Client: The target is the tRNA threonylcarbamoyladenosine biosynthesis protein TsaE from Eubacteriales: MIGNNIGRNAKPDDVICLVGDLGVGKTIITKGIAEALRINENITSPTFTIVNEYEGVNLNLYHFDTYRIVDENEMWEIGFEEYLYKKGICVIEWADTIKNLIPKNSIWIYIEKDLSKGEEYRKITIEN

The starting antibody Fv, numbered sequentially along each chain, is: VH: QVQLVQSGAEVKKPGASVKVSCKASGYTSDNYLMNWVRQAPGQGLEWMGLIEPASGNTNYAQKLQGRVTMTTDTSTSTAYMELRSLRSDDTAVYYCARLDLDTDDLYWGQGTLVTVSS VL: DIQMTQSPSSLSASVGDRVTITCKASQNIRNDLGWYQQKPGKAPKRLIYSAKYLDSGVPSRFSGSGSGTEFTLTISNLQPEDFATYYCQQADLLQWTFGQGTKLEIK

In silico complex, binder last:
Amino acid sequence: MIGNNIGRNAKPDDVICLVGDLGVGKTIITKGIAEALRINENITSPTFTIVNEYEGVNLNLYHFDTYRIVDENEMWEIGFEEYLYKKGICVIEWADTIKNLIPKNSIWIYIEKDLSKGEEYRKITIEN
Amino acid sequence: QVQLVQSGAEVKKPGASVKVSCKASGYTSDNYLMNWVRQAPGQGLEWMGLIEPASGNTNYAQKLQGRVTMTTDTSTSTAYMELRSLRSDDTAVYYCARLDLDTDDLYWGQGTLVTVSS
Amino acid sequence: DIQMTQSPSSLSASVGDRVTITCKASQNIRNDLGWYQQKPGKAPKRLIYSAKYLDSGVPSRFSGSGSGTEFTLTISNLQPEDFATYYCQQADLLQWTFGQGTKLEIK
């Protein structure tokens, strides 16, 4: 699973941006990352809370869902900048909604369905 | 495969409350939103609100603010919708609808008729 | 709040016909649009999600198109089981809005 490979290679302060429509598997990738970090908690998308914090064995996971963010200043109110430097890994679903706040060296993962190739097919594009 | 089974039909008097249950079977994830939708006789579909079970957060239709409460019991895989201070125009079939956030799969309960009459 | 307006409110058609139902959103909703079929006494059944993707088990004679504010459901080669009421739905994760419905009747 791609998420598990990302989590196994994760370093402190890594930022992983997940972009794709609902149902493409963004949270499933996050679950794979969490598994590699040996996080035992149940991973769900924080659609209302914007961020959930998970304690891993060596690295914490800061899981964001920015779907409802309309104004990037809303991210300041939750202390987003502080998470970027807390020595954990930030995984951000719908990250394109806050693109201006994302560090330049962040990893961007685009997930797309193509139903002409089957319901379970996913095209994954990784940048940086 | 997910199946949603709702509680049975109810007849209530104006001013009473009703609590409709929606029990899920066959699923293993709590990464979903549970929506509630009602339909008065001969009318269209009206969204009532939703709950995110993972957080307990809710968002209710403005028309129903103050009269509706949505809850979940994760130990029984059951969602609940309670509507208080019932009026005759609350007579409707009430549906639960589960949206899986990982797959975009959507499942509907069979509906619960609530009749409010004197 | 977002308003969803369907047209027509009702229409009559024959088996084998091609019919088109239109849905207009009061503001840009990207592709967050669903199409539903409902028969009397039954729960709604989703046909189309994200404006254009067929839900599992939905016949290919159903198709959806559009983005932004204008959306279309097309039923080709109309079958007897297709006579029902159809709803469009703005499917924002935080709230839903349904159109008023379109009743499709046999001519």
């Amino acid at each position: 699973m791609i998420g598990n490979n990302i989590g196994r290679n994760a370093k402190p302060d890594d930022v992983i941006c997940l972009v794709g429509d609902l149902g493409v598997g963004k949270t499933i990738i996050t679950k794979g990352i969490a598994e590699a970090l040996r996080i035992n908690e149940n991973i769900t998308s924080p659609t209302f809370t914007i961020v959930n914090e998970y304690e891993g064995v060596n690295l914490n996971l800061y899981h964001f869902d920015t779907y409802r963010i309309v104004d990037e200043n809303e991210m300041w109110e939750i202390g987003f900048e502080e998470y970027l430097y807390k020595k954990g890994i930030c995984v951000i679903e719908w990250a394109d909604t806050i693109k201006n706040l994302i560090p330049k060296n962040s990893i961007w993962i685009y997930i797309e369905k193509d139903l002409s190739k089957g319901e379970e097919y996913r095209k994954i594009t990784i940048e940086n | 495969q997910v199946q949603l089974v709702q509680s049975g039909a109810e007849v209530k008097k104006p001013g009473a409350s009703v609590k409709v249950s929606c029990k899920a079977s066959g699923y293993t994830s709590d990464n979903y939103l549970m929506n509630w939708v009602r339909q008065a006789p001969g009318q269209g579909l009206e969204w009532m609100g939703l709950i995110e079970p993972a957080s307990g957060n809710t968002n209710y239709a403005q028309k129903l603010q103050g009269r509706v409460t949505m809850t979940t019991d994760t130990s029984t895989s059951t969602a609940y919708m309670e509507l208080r201070s019932l009026r005759s125009d609350d007579t409707a079939v009430y549906y639960c609808a589960r949206l899986d956030l990982d797959t975009d799969d959507l499942y509907w309960g069979q509906g619960t008729l609530v009749t409010v009459s004197s | 709040d977002i308003q969803m307006t369907q047209s027509p409110s009702s229409l009559s058609a024959s088996v084998g016909d091609r019919v088109t139902i239109t849905c207009k959103a009061s503001q840009n909703i990207r592709n967050d649009l669903g199409w539903y079929q409902q028969k009397p006494g039954k729960a709604p059944k989703r046909l189309i999600y994200s404006a254009k993707y067929l839900d599992s088990g939905v016949p290919s004679r159903f198709s959806g198109s559009g983005s932004g504010t204008e959306f279309t459901l097309t039923i080709s080669n109309l079958q007897p089981e297709d006579f029902a009421t159809y709803y469009c739905q703005q499917a924002d994760l935080l709230q839903w809005t349904f159109g008023q419905g379109t009743k499709l009747e046999i001519k």

Consultant: All structures and binding changes here are computed predictions, not measurements.

Client: What happens with arginine in place of VH Asp105 and isoleucine in place of VL Leu93?

Consultant: Predicted binding is stronger, and this mutant becomes the incumbent. In CDR-L3, Ile93 keeps leucine's contacts with target Leu22 and Tyr67 and adds a backbone hydrogen bond to Tyr67. In CDR-H3, Asp105 has no lasting contact, while arginine just reaches target Glu120. Positive charge may suit that acidic loop, but either swap could explain the gain.

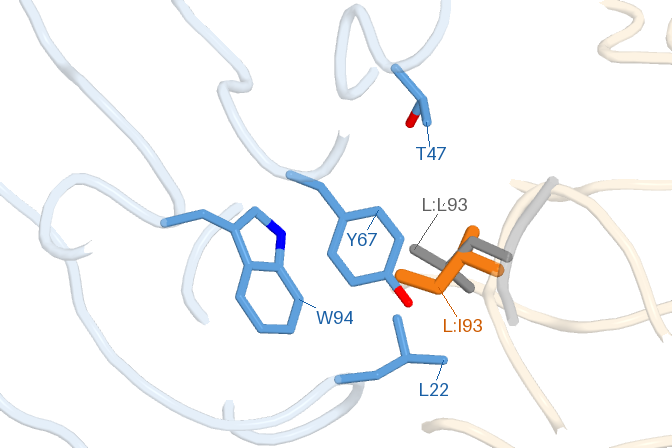
Isoleucine in place of VL Leu93 near target Leu22, Tyr67 and Trp94, with the old side chain gray, the new orange and target residues blue. Here and below, any dashes link polar atoms that lie close in one sampled model; the discussion ignores those that don't recur across predictions.

Client: And histidine in place of VH Asp104, with lysine in place of VL Ile93?

Consultant: The mutant scores far below the incumbent. His104 still meets target Leu22, but Lys93 leaves Leu22 and Tyr67 for target Val70. VH Leu99 and Leu101 also lose Leu22. A charge probably fits this hydrophobic cluster poorly, though histidine may share the blame.

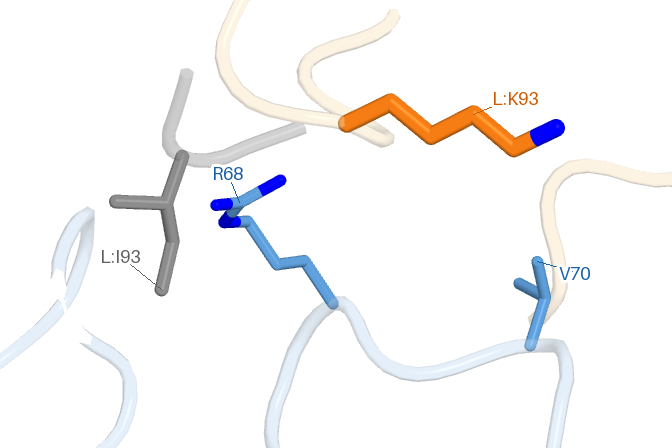
Lysine in place of VL Ile93 near target Arg68 and Val70, with the old binder laid onto the new pose.

Client: What about lysine in place of VH Glu52?

Consultant: The modelled interface improves, so Lys52 is carried forward. The incumbent's glutamate, in CDR-H2, only rests against target Phe48. Lysine keeps that contact, adds target Thr47, and hydrogen-bonds to target Thr44 and Ser45, including the latter's backbone. VH Asn31 gains hydrogen bonds too. A long side chain ending in a donor seems well matched to this oxygen-rich loop.

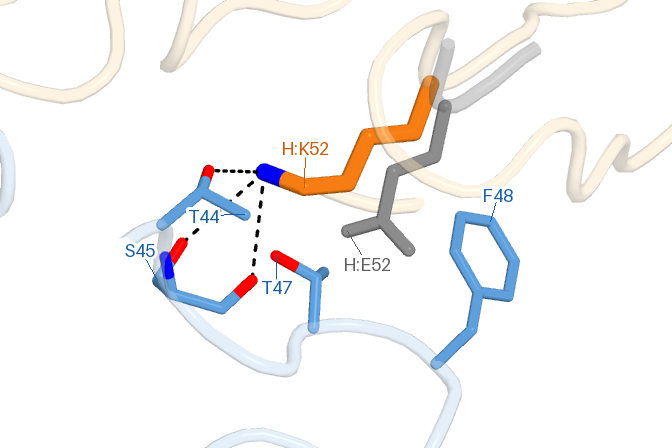
Lysine in place of VH Glu52 beside target Thr44, Ser45, Thr47 and Phe48.

Client: How does valine in place of VH Leu101 fare, with methionine in place of VL Leu54?

Consultant: It is predicted to bind worse, and the incumbent stays. Val101 retains target Leu22 and adds a backbone hydrogen bond with target Gly23, while VL position 54 only grazes target Leu115 either way. However, VH Asn31 loses its bond to target Thr27, and VH Lys52 its bond to the Ser45 backbone. Those losses may outweigh the addition.

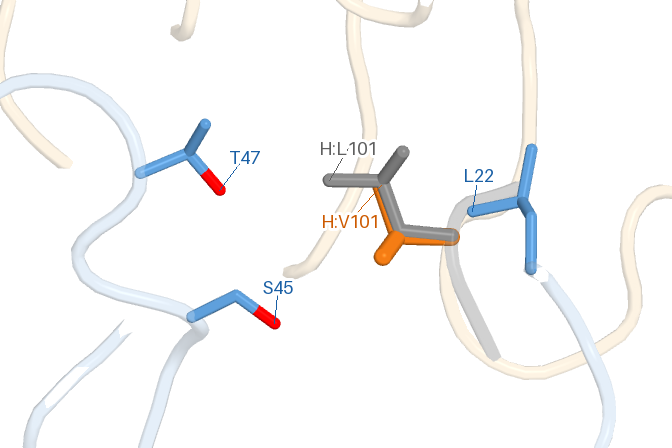
Valine in place of VH Leu101 near target Leu22, Ser45 and Thr47.

Client: Suppose VH takes methionine in place of Leu101 and tyrosine in place of Asp104?

Consultant: The calculation disfavors the pair. Tyr104 maintains contact with target Leu22, but Met101 gives it up and merely brushes target Ser45 and Thr47. VH Leu99 loses Leu22 as well. VL gains hydrogen bonds, which apparently cannot make up for the thinner hydrophobic cover.

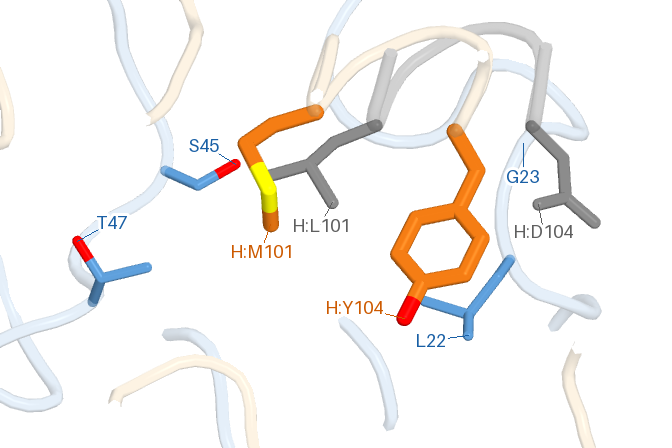
Tyrosine in place of VH Asp104 and methionine in place of VH Leu101 near target Leu22, Gly23, Ser45 and Thr47.

Client: What of isoleucine in place of VH Asn57 and tyrosine in place of VL Asp32?

Consultant: The modelled interface deteriorates sharply. Ile57 lies against target Phe48 as asparagine does, and Tyr32 in CDR-L1 turns a faint contact with target Tyr67 into a fuller one. Yet VH Asn31 and Lys52 both lose hydrogen bonds to target Thr44, suggesting that the polar network is disturbed.

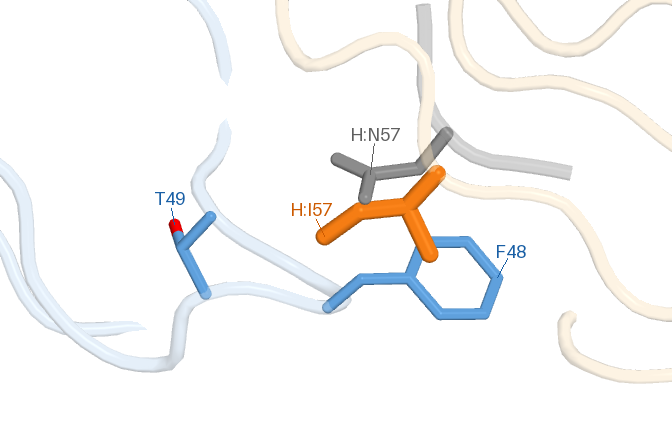
Isoleucine in place of VH Asn57 beside target Phe48 and Thr49.

Client: And in VL, valine in place of Asp32 with isoleucine in place of Tyr53?

Consultant: Predicted binding is much weaker. Val32 sits closer against target Tyr67, but position 53 in CDR-L2 trades target Leu115 for Asp21, a poor partner for a hydrocarbon side chain. VH Leu99 also loses target Leu22, and VL Ile93 loses target Trp94. The two swaps' effects cannot be separated.

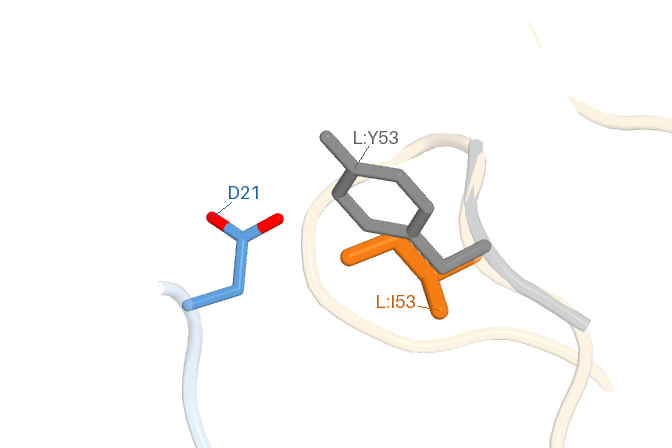
Isoleucine in place of VL Tyr53 near target Asp21, with the old binder laid onto the new pose.

Client: What do lysine in place of Ala54 and arginine in place of Leu101 do in VH?

Consultant: They score far below the incumbent. Ala54 normally nestles against target Thr44, and Leu101 against target Leu22. Long, charged side chains may not fit there, but the mutant cannot be placed reliably, so its contacts offer no explanation.

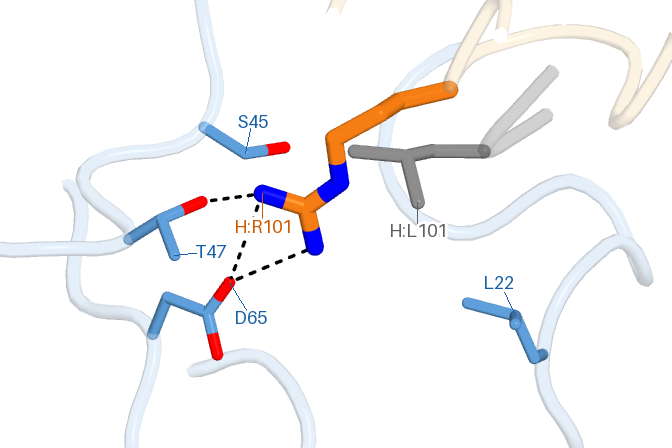
Arginine in place of VH Leu101 near target Leu22, Ser45, Thr47 and Asp65.

Client: How about tyrosine in place of VH Asp30?

Consultant: This single swap is strongly disfavored by the calculation. The CDR-H1 aspartate hydrogen-bonds to target Asn42, whereas the mutant's position on the target is uncertain. Losing that bond or adding a bulky ring could be responsible.

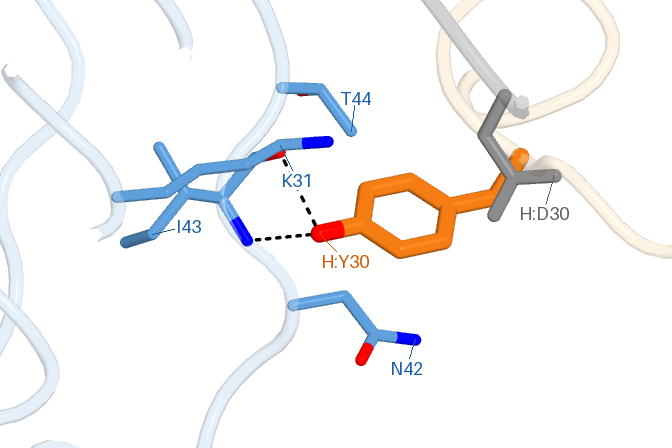
Tyrosine in place of VH Asp30 near target Lys31, Asn42, Ile43 and Thr44.

Client: And valine in place of VH Asn57, with alanine in place of VL Ser56?

Consultant: The mutant is predicted to bind far worse. Val57 still touches target Phe48, but Ala56 lacks the hydroxyl for serine's hydrogen bond to target Glu119, and VL Ile93 loses target Trp94. Both branched hydrophobic replacements of VH Asn57 fare badly, though each comes with another swap.

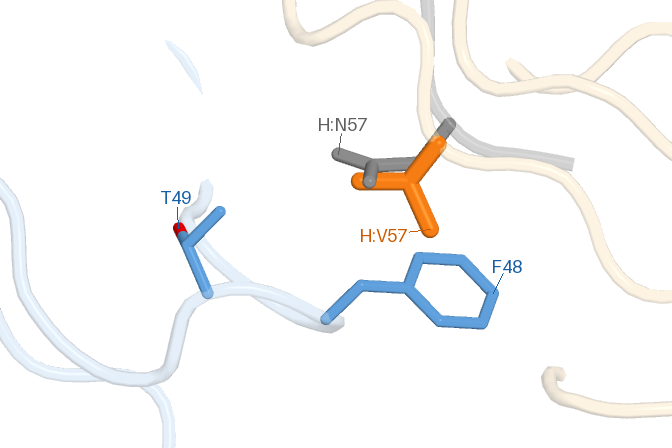
Valine in place of VH Asn57 beside target Phe48 and Thr49.

Client: What follows from isoleucine in place of Leu33 and aspartate in place of Leu50, both in VH?

Consultant: Predicted binding is far weaker. In the incumbent, Leu50 lies against target Phe48 and Leu33 skims it. The mutant has no dependable modelled arrangement, so I can only infer that a carboxylate is unwelcome beside that ring.

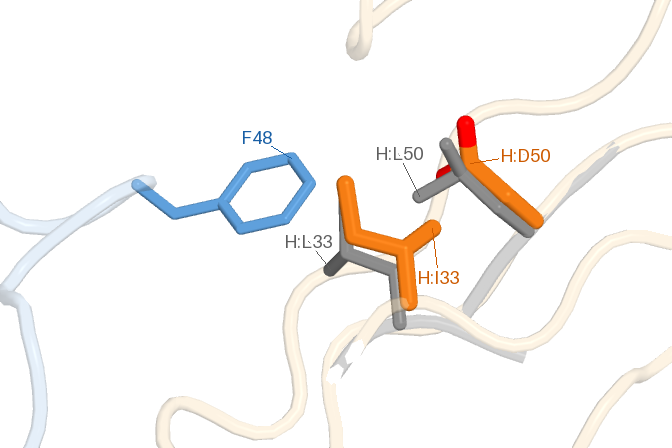
Aspartate in place of VH Leu50 and isoleucine in place of VH Leu33 near target Phe48, with the mutant laid onto the earlier design's pose.

Client: What about glutamate in place of VL Ala91?

Consultant: It scores well below the incumbent. Ala91 makes no persistent target contact, and the mutant's placement is unclear, so contacts do not explain the large drop. A bigger, charged residue might unsettle CDR-L3.

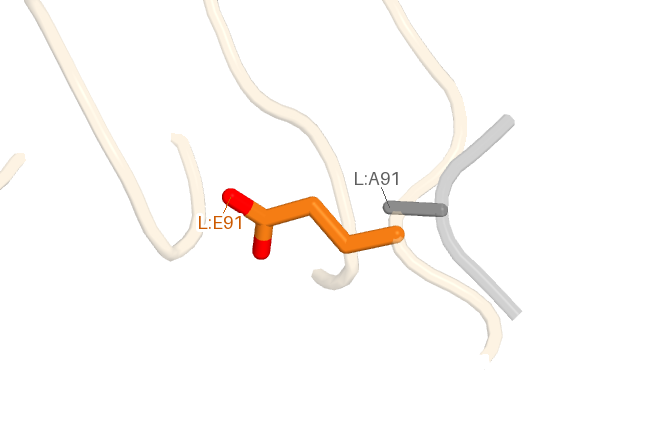
Glutamate in place of VL Ala91, with no target residue close enough to draw.

Client: And arginine in place of Tyr53 with aspartate in place of Ser56, in VL?

Consultant: The calculation heavily disfavors this mutant. The swaps remove a ring that meets target Leu115 and a hydroxyl bonded to target Glu119. Aspartate might repel that glutamate, but the modelled complex is too uncertain to tell.

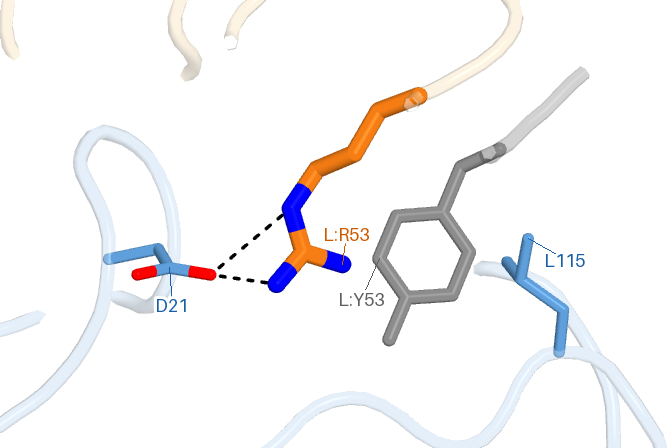
Arginine in place of VL Tyr53 near target Asp21 and Leu115.

Client: How do alanine in place of Asp104 and valine in place of Leu106 fare in VH?

Consultant: Predicted binding is stronger, making this the incumbent. Ala104 keeps the contact with target Leu22, while neither residue at 106 steadily touches the target. VL Tyr53 gains target Lys113, and VH Asn31 loses one hydrogen bond to target Ser45. A small, uncharged side chain plausibly suits Leu22 better than aspartate, histidine or tyrosine, although no mutant isolates position 104.

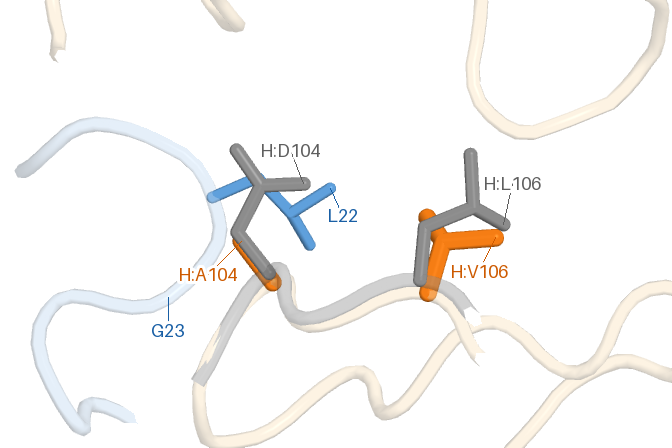
Alanine in place of VH Asp104 and valine in place of VH Leu106, with target Leu22 and Gly23.

Client: Which design comes out best overall?

Consultant: That one, combining VH Lys52, Ala104, Arg105 and Val106 with VL Ile93. It is predicted to bind far better than the start, with a confidently modelled interface: VH: QVQLVQSGAEVKKPGASVKVSCKASGYTSDNYLMNWVRQAPGQGLEWMGLIKPASGNTNYAQKLQGRVTMTTDTSTSTAYMELRSLRSDDTAVYYCARLDLDTARVYWGQGTLVTVSS VL: DIQMTQSPSSLSASVGDRVTITCKASQNIRNDLGWYQQKPGKAPKRLIYSAKYLDSGVPSRFSGSGSGTEFTLTISNLQPEDFATYYCQQADILQWTFGQGTKLEIK

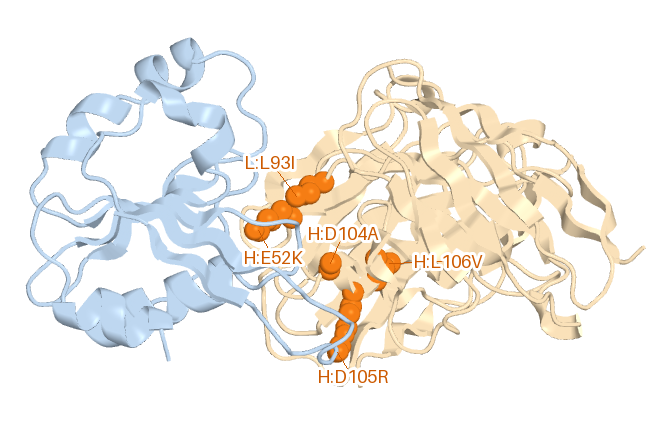
The whole final complex, with the target pale blue, the binder pale orange and side chains differing from the start as orange spheres.

Client: So what does this target want from a binder?

Consultant: The predictions favor hydrophobic cover on its loops: VH Leu99, Leu101 and Ala104 around target Leu22, VL Ile93 against target Leu22, Tyr67 and Trp94, and VH Leu50 and VL Leu94 against target Phe48. The loop around target Thr44 suits hydrogen-bond donors, VH Asn31 and Lys52. Complementary charges pair VH Asp102 with target Lys31 and VH Arg105 with target Glu119, while VL Tyr53 offers a ring to target Leu115 and a hydrogen bond to Asp21.

The clearest things to avoid are tyrosine at VH 30 and glutamate at VL 91. On the evidence of paired swaps only, the predictions also discourage charges at VH 50, VH 101 or VL 93, and replacing VH Asn57 or VL Asp32, Tyr53 or Ser56.